# Recognizing a helical surface on a MarR regulator

A protein surface that mixes leucine and tryptophan with lysine, arginine and glutamate poses a double problem: a partner must cover nonpolar groups while leaving nearby charges paired or in water. Here that surface belongs to a MarR-family DNA-binding transcriptional regulator from Bacillota, and the partner is a 65-residue minibinder.

Target sequence: MHKKPTSCYCLKLRRTTGNLTRFYDKMLEPSEVTVSQYGLLLNISKAENGSLRELADMAELDRSTLARNIKPLIKKRLVCDTKADGARDSKLVLTRDGEKTLLQAAGLWSKAQEKIKEALGENGIIELEKMLKALEAL

Starting binder: SDESYLKTFLEKNSGSKNPDELIAKFAAIFEIQYQRLEDSDSEDDIDKFFERYRRLAKLLARILQ

Predicted complex (target, then binder):
């Protein structure tokens, strides 16, 4: 007996988002960071203060989630906290290795972007952005 | 000047309006320059290279804001 596929749009989008994330992570593999980690490195490079609050706002994450996501980058020596002794707020900056990784990952990310544009075509990208905007307005 | 450099970059890349893509293209240009620098170089010149990149990248992000 053939099982009918579910038409739940939420589940379909979750599966597609998971597949897309894996595609980006595969493309970024030579830089040894995930697409999520690339985004954090980029935000740190753009940040005025480098505080957890500023970075959490930029990433649209709560502070505890951001702090958890930063720890692997510190362990890899891509990010360091330059908070002065006694200061209340972290000041997160890229190390030299973090900057090298950011530059490499940016090029790989650009190639992933081009692959998506090739797969969907110019009109497909326009329609995708329109659909995403409509869903965000609910 | 830094602003003149970024104007030239933006003119060369006027086909893209996506700020994240423009920033990534900018970083890729600096990756190429870094490869030449790493092959030939002193620690001081590497520090100056990344100081320049950071300054320009922050200015570019502000312009694209």
């Amino acid at each position: 007996m053939h099982k009918k596929p579910t038409s739940c749009y939420c589940l379909k989008l979750r599966r597609t988002t998971g597949n897309l994330t894996r595609f980006y992570d595969k493309m970024l593999e030579p830089s040894e960071v995930t697409v999520s980690q690339y985004g954090l490195l980029l935000n740190i490079s753009k940040a005025e203060n480098g505080s957890l609050r500023e970075l959490a706002d930029m990433a649209e994450l709560d502070r505890s989630t951001l702090a958890r996501n930063i720890k692997p980058l510190i362990k890899k020596r891509l990010v360091c906290d330059t908070k002065a002794d006694g200061a209340r707020d972290s000041k997160l900056v890229l190390t030299r290795d973090g900057e090298k990784t950011l530059l490499q990952a940016a090029g790989l990310w650009s190639k992933a972007q081009e692959k998506i544009k090739e797969a969907l075509g110019e009109n497909g990208i326009i329609e995708l952005e329109k659909m995403l905007k409509a869903l965000e307005a609910l | 000047s830094d602003e003149s450099y970024l104007k030239t970059f933006l003119e060369k890349n006027s086909g893209s309006k996506n700020p994240d893509e423009l920033i990534a293209k900018f970083a890729a240009i600096f990756e190429i320059q870094y490869q030449r620098l790493e092959d030939s170089d002193s620690e001081d010149d590497i520090d100056k290279f990344f100081e320049r990149y950071r300054r320009l990248a922050k200015l570019l992000a502000r312009i694209l804001q």

Binder helices 2 and 3 lie against the target helix that carries Arg96 through Lys117, and helix 3 also reaches target Lys46. Each variant is made from, and compared with, the template, meaning the best design so far. All structures and binding effects are computed predictions, not measurements.

## R62K

Binder Arg62, in helix 3, only grazes target Glu48. I would call R62K neutral for predicted binding. The lysine forms a salt bridge with Glu48, but an ion pair at the rim probably gains little over hydration. The starting design remains the template.

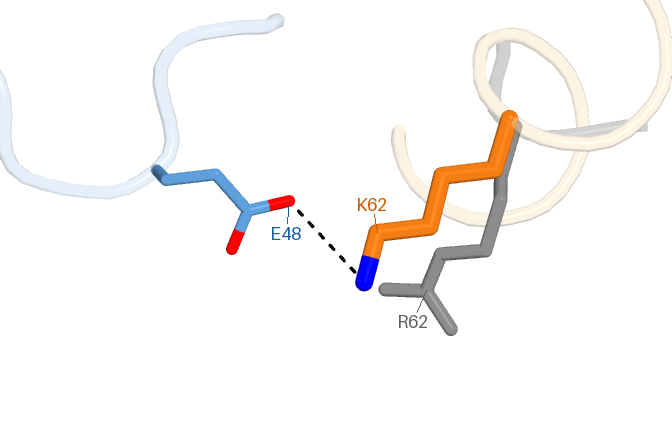
R62K beside target Glu48, with the old side chain in gray, the new one in orange and the target in blue. In every panel, a dashed line is a polar contact in that particular model; the text follows the consensus of the predictions, so the two can differ.

## I46W

Binder Ile46, in helix 3, rests against target Arg96. Variant I46W is classed as strongly lowering predicted affinity. No reliable binding pose emerges, perhaps because the indole is too bulky for the space beside the arginine.

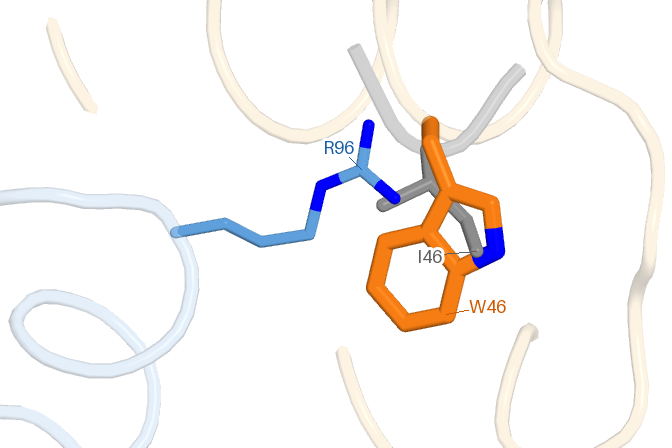
I46W laid onto the template's pose, near target Arg96.

## F30L+F50H

Binder Phe30, in helix 2, contacts target Leu103, while binder Phe50, in helix 3, lies across target Arg96, Glu99 and Lys100. Carrying F30L+F50H, the binder is predicted to bind far worse than the template. Its placement becomes uncertain. A smaller side chain and a more polar ring could each weaken the packing, but their effects cannot be separated here.

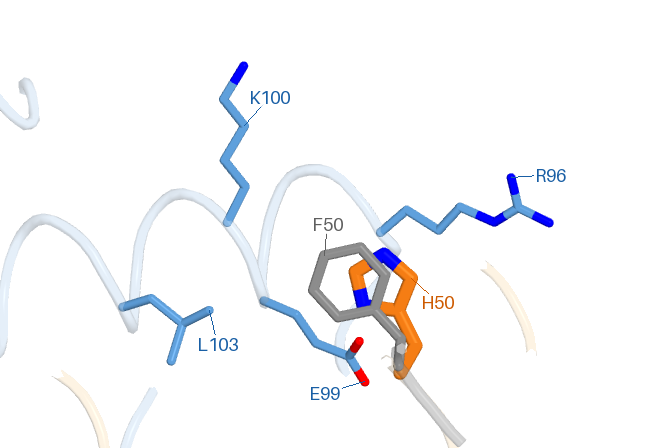
F50H with target Arg96, Glu99, Lys100 and Leu103.

## F49L+K58S

In binder helix 3, Phe49 brushes target Leu103, and Lys58 lightly touches target Ser45 and Ala47. When the binder is changed by F49L+K58S, modelled binding is impaired. Neither new residue keeps a steady target contact, although binder Phe50 now reaches Leu103. Either substitution could be responsible.

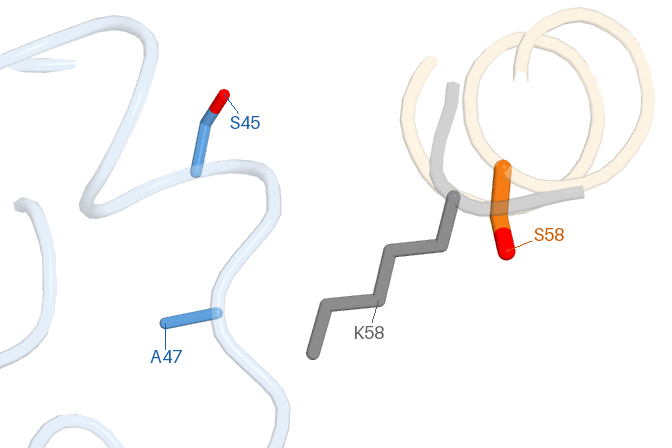
K58S with target Ser45 and Ala47.

## D20T

Binder Asp20, near the start of helix 2, lies against target Trp109. Predicted binding by the D20T variant trails far behind that of the template, and no dependable complex is found. Aspartate often stabilizes the first turn of a helix, so the loss may concern local structure as well as contact.

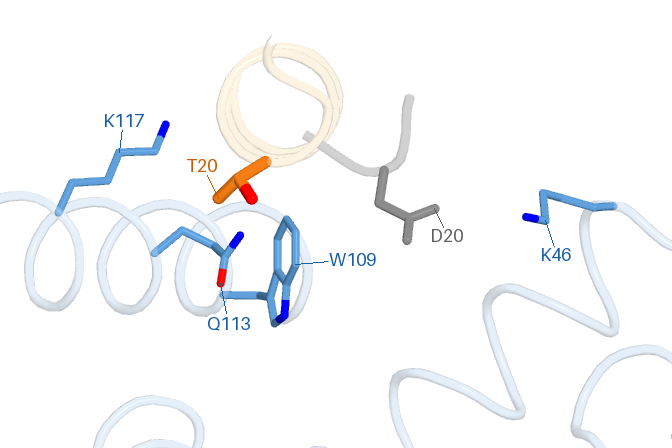
D20T superimposed on the template's pose, with target Lys46, Trp109, Gln113 and Lys117.

## F50Q

The ring of binder Phe50 spans target Arg96, Glu99 and Lys100. With F50Q, computed affinity worsens, and the binder's position on the target is left in doubt. These charged target residues all have hydrocarbon stems, which a broad nonpolar ring probably covers better than an amide can. The same reasoning would fit the earlier histidine.

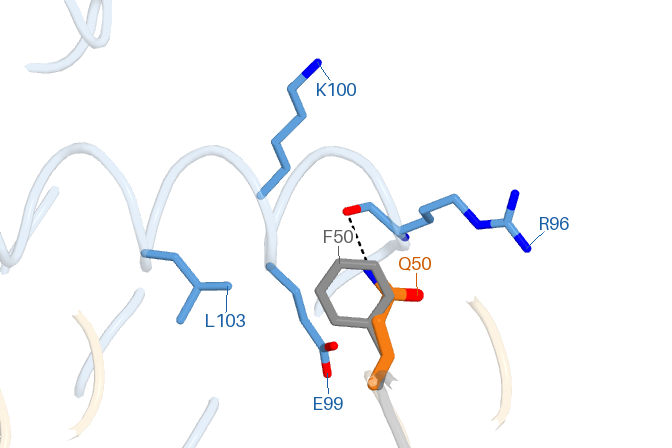
F50Q among target Arg96, Glu99, Lys100 and Leu103.

## E43L

Binder Glu43, early in helix 3, makes marginal contact with target Arg96. I would call E43L a heavy loser for predicted binding, and the pose is no longer well defined. So light a contact hardly explains the result, although negative charge near Arg96 may matter even without close pairing.

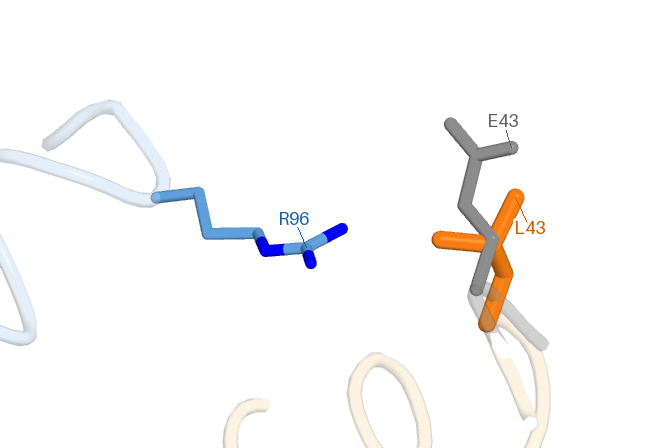
E43L near target Arg96.

## F30I

This substitution replaces the binder ring that meets target Leu103 from helix 2. Variant F30I is predicted to be strongly affinity-lowering. The binder cannot be placed with confidence. Leucine here also accompanies a large loss, albeit in a pair, which suggests a need for the reach or flat face of phenylalanine.

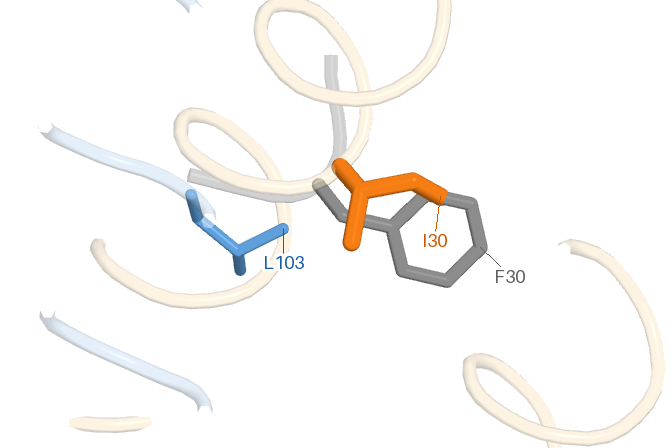
F30I beside target Leu103.

## A24I

Binder Ala24, in helix 2, sets its methyl group against target Ala106 and Trp109. Carrying A24I, the binder is expected to bind much more weakly than the template. It yields no trustworthy pose, probably because a larger side chain prevents the helices from approaching closely. The template is still the starting design.

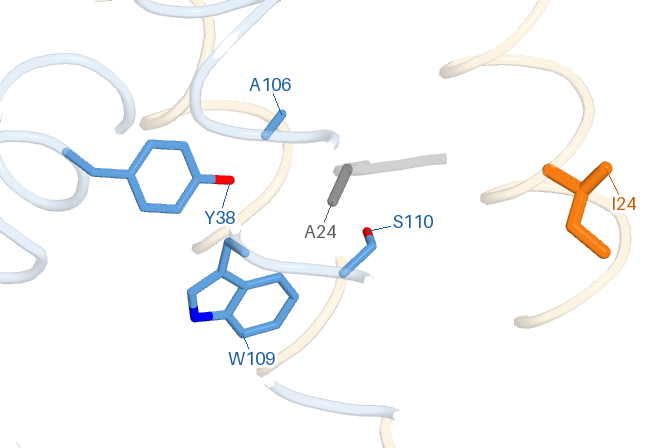
A24I overlaid on the template's pose, with target Tyr38, Ala106, Trp109 and Ser110.

## E31Y+A57V

Binder Glu31, in helix 2, leans on target Leu103 and Gln104, whereas binder Ala57, in helix 3, has no lasting contact with the target. What follows from E31Y+A57V is a large enhancement of predicted binding.

Tyr31 meets the same two target residues, and Val57 just reaches target Ser45. Elsewhere, binder Asp20 loses its contact with target Trp109, and binder Tyr34 its hydrogen bond to target Lys100. An aromatic ring is plausibly a better neighbor for leucine than a carboxylate is, but the valine may also contribute, so the gain belongs to the pair. This variant becomes the template.

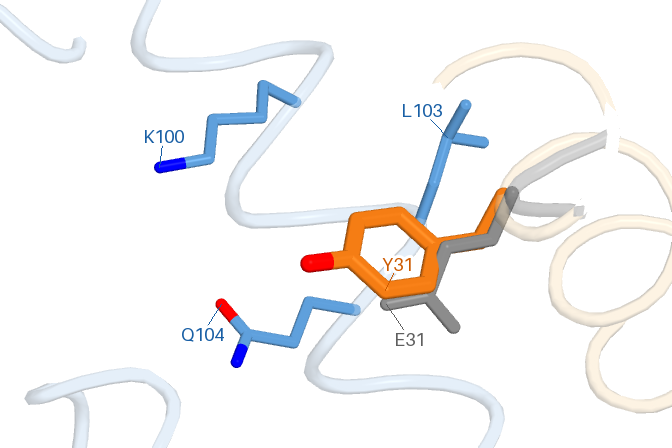
E31Y with target Lys100, Leu103 and Gln104.

## E21I

Binder Glu21, in helix 2, does three things: it rests on target Trp109, accepts a hydrogen bond from target Gln113 and pairs with target Lys117. Modelled binding by the E21I variant falls far short of that of the template. Isoleucine keeps only the Trp109 contact, and binder Ala24 parts from target Ala106. Nonpolar contact alone apparently cannot replace the polar bonds that hold this end of the helix in register.

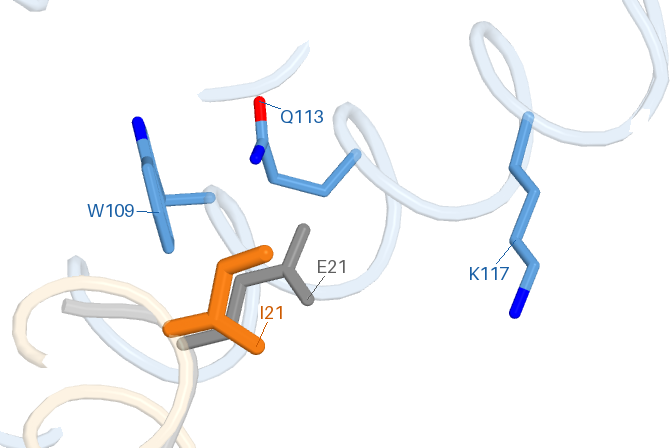
E21I with target Trp109, Gln113 and Lys117.

## F49L

In the current template, binder Phe49 lies against target Leu103. With F49L alone, predicted affinity improves. The leucine has no steady target contact of its own, but binder Phe50 gains target Leu103, binder Tyr53 gains target Leu102, and binder Asp20 returns to target Trp109. Binder Ile46, meanwhile, leaves target Arg96.

The benefit seems indirect, with a smaller residue letting its aromatic neighbors settle onto the target. This casts suspicion on K58S in the earlier pair, although the templates differ. F49L is carried forward with E31Y+A57V.

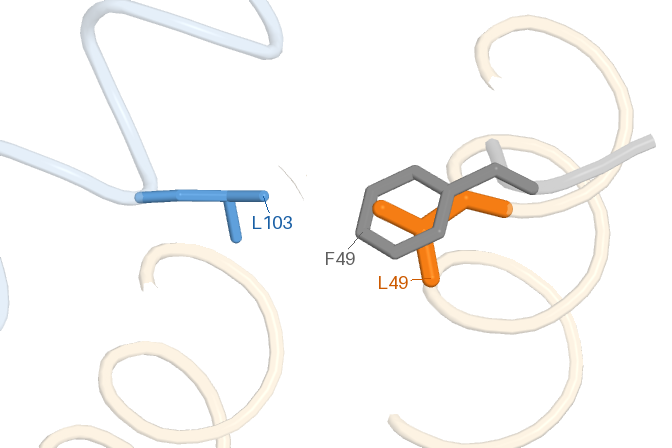
F49L near target Leu103.

## Y53R

Binder Tyr53, in helix 3, now covers target Leu102 and Leu103. I would call Y53R a major setback for predicted binding. The arginine forms a salt bridge with target Glu99 and still touches Leu103, but gives up Leu102. The new ion pair probably does not repay the loss of a ring over two leucines.

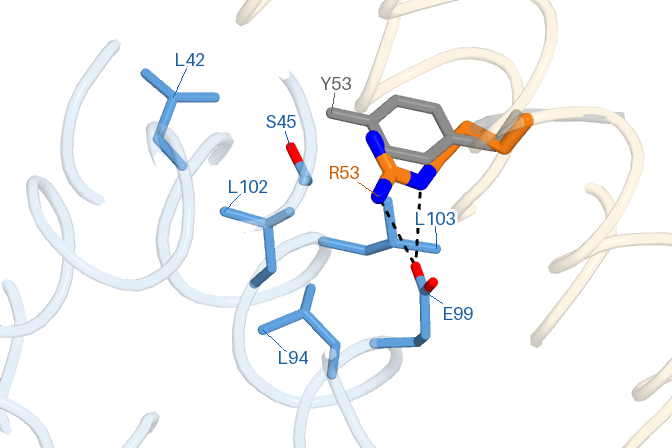
Y53R with target Glu99, Leu102, Leu103 and their neighbors.

## Y31S

Binder Tyr31 extends over target Lys100, Leu103 and Gln104 in this template. Variant Y31S is computed to lower affinity sharply. Serine retains only Leu103, while binder Ala24 and Ala27 lose their contacts with target Ala106 and Leu103, respectively. A large side chain at position 31 appears both to cover surface and to help seat helix 2.

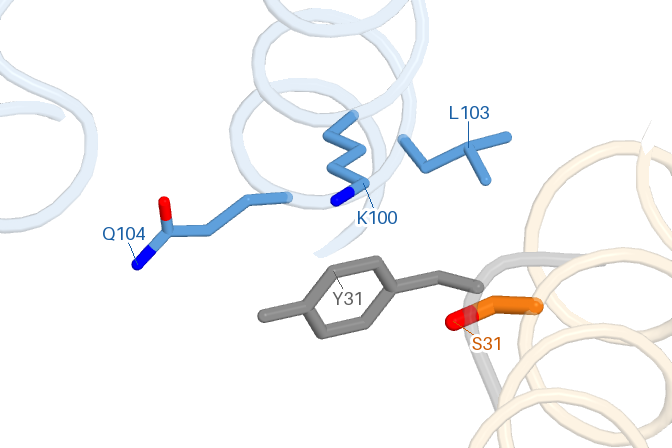
Y31S with target Lys100, Leu103 and Gln104.

## E43D

Binder Glu43 forms a salt bridge with target Arg96 in the current template. Carrying E43D, the binder is predicted to bind about as well as before. Aspartate keeps the bridge and also nestles against the arginine. Set beside the leucine result, this suggests that charge matters more here than side-chain length. The template keeps its glutamate.

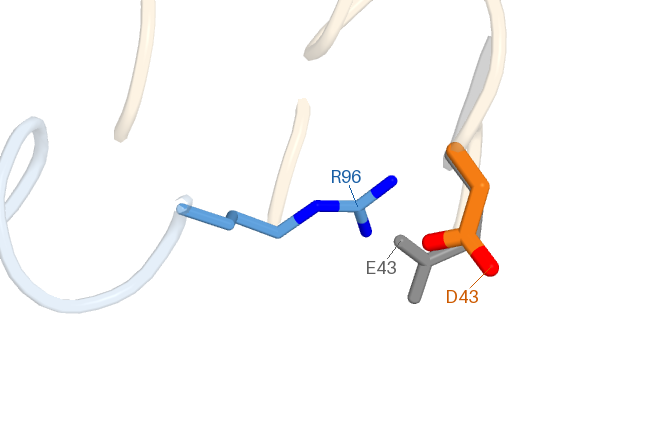
E43D beside target Arg96.

## A61V

Binder Ala61, late in helix 3, touches target Lys46. Changing the binder by A61V has essentially no net effect on modelled binding. Valine meets the same lysine, while binder Asp20 slips away from target Trp109. There seems to be room for two more methyl groups but little reward for them, and the substitution is not kept.

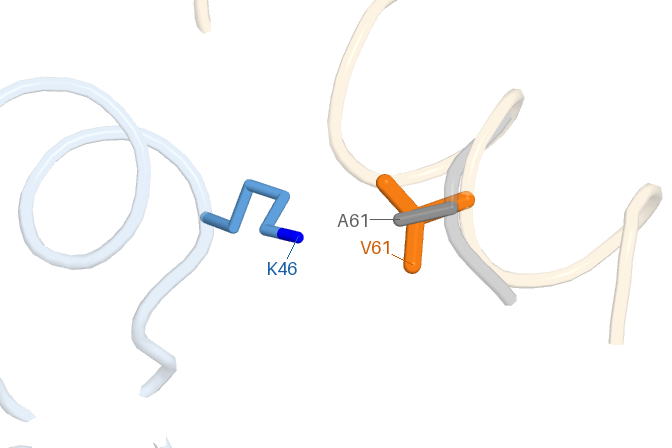
A61V beside target Lys46.

## A24Y+K58L

Binder Ala24 fits against target Ala106 and Trp109. Binder Lys58 now runs along target Lys46 and donates a hydrogen bond to the backbone of target Ala47. Predicted binding by the A24Y+K58L variant lags far behind that of the template.

Tyr24 reaches target Tyr38, Leu42 and Trp109, and Leu58 touches target Glu48 but cannot supply the hydrogen bond. Along helix 2, binder Asp20 leaves target Trp109, Glu21 loses its bond to target Gln113, and Ala27 leaves target Leu103. Binder Lys25 also comes close to the like charge of target Lys117. Bulk at position 24 probably displaces the helix, in keeping with A24I, though K58L may share the blame.

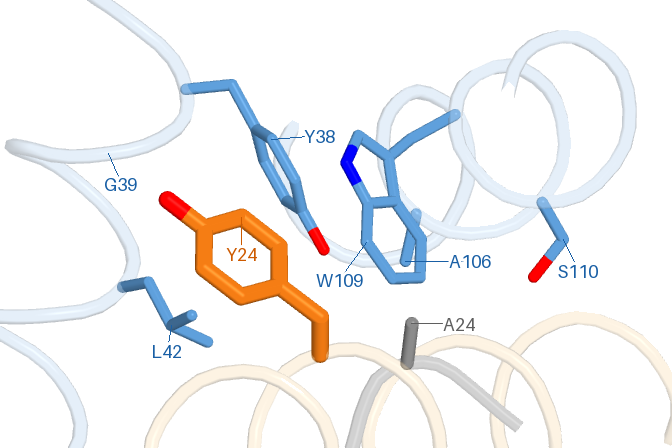
A24Y with target Tyr38, Gly39, Leu42, Ala106, Trp109 and Ser110.

## N18L+A61Q

Binder Asn18, in the loop before helix 2, skims target Gln113, and binder Ala61 sits against target Lys46. With N18L+A61Q, computed affinity worsens greatly. Leu18 makes no persistent contact, whereas Gln61 touches Lys46 and hydrogen-bonds to its backbone. Binder Asp20 gains target Leu42 and a salt bridge to Lys46, but binder Tyr53 loses target Leu102 and binder Lys58 loses Lys46. The new polar bonds may come at the price of better packing, and neither substitution can be singled out.

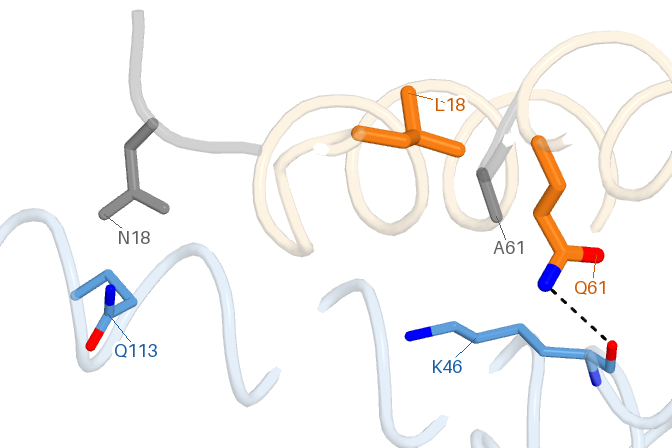
N18L and A61Q with target Lys46 and Gln113.

## The final design: E31Y+F49L+A57V

The best design overall carries E31Y+F49L+A57V. It is predicted to bind far better than the starting binder, and its interface is modelled with confidence.

Final binder: SDESYLKTFLEKNSGSKNPDELIAKFAAIFYIQYQRLEDSDSEDDIDKLFERYRRLVKLLARILQ

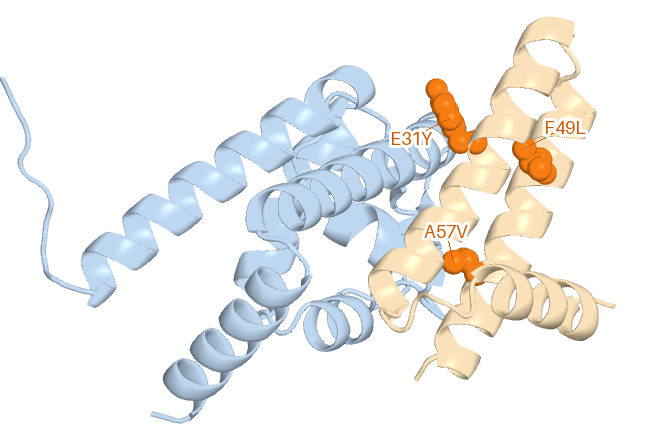
The final complex, with the target in pale blue, the binder in pale orange and the side chains of E31Y, F49L and A57V as orange spheres.

## What this target wants from a binder

The predictions favor an aromatic cover around target Leu103, supplied by binder Phe30, Tyr31, Phe50 and Tyr53 and extending to target Leu102 and the stems of Arg96, Glu99 and Lys100. Beside these rings, leucine is preferred to phenylalanine at binder position 49, at least once Tyr31 and Val57 are present. Position 24 does best as a small alanine against target Ala106 and Trp109.

Acidic residues are favored at both ends of this patch. At one end, binder Asp20 and Glu21 meet target Trp109, with Glu21 also engaging Gln113 and Lys117. At the other, binder Asp47 and either glutamate or aspartate at position 43 pair with target Arg96. Binder Lys58 is probably worth keeping, while positions 61 and 62 tolerate conservative changes.

The models disfavor bulk at position 24, tryptophan at 46, removal of the acids at 20, 21 and 43, and replacement of the central rings. In these predictions, an added salt bridge or hydrogen bond does not make up for disturbed packing.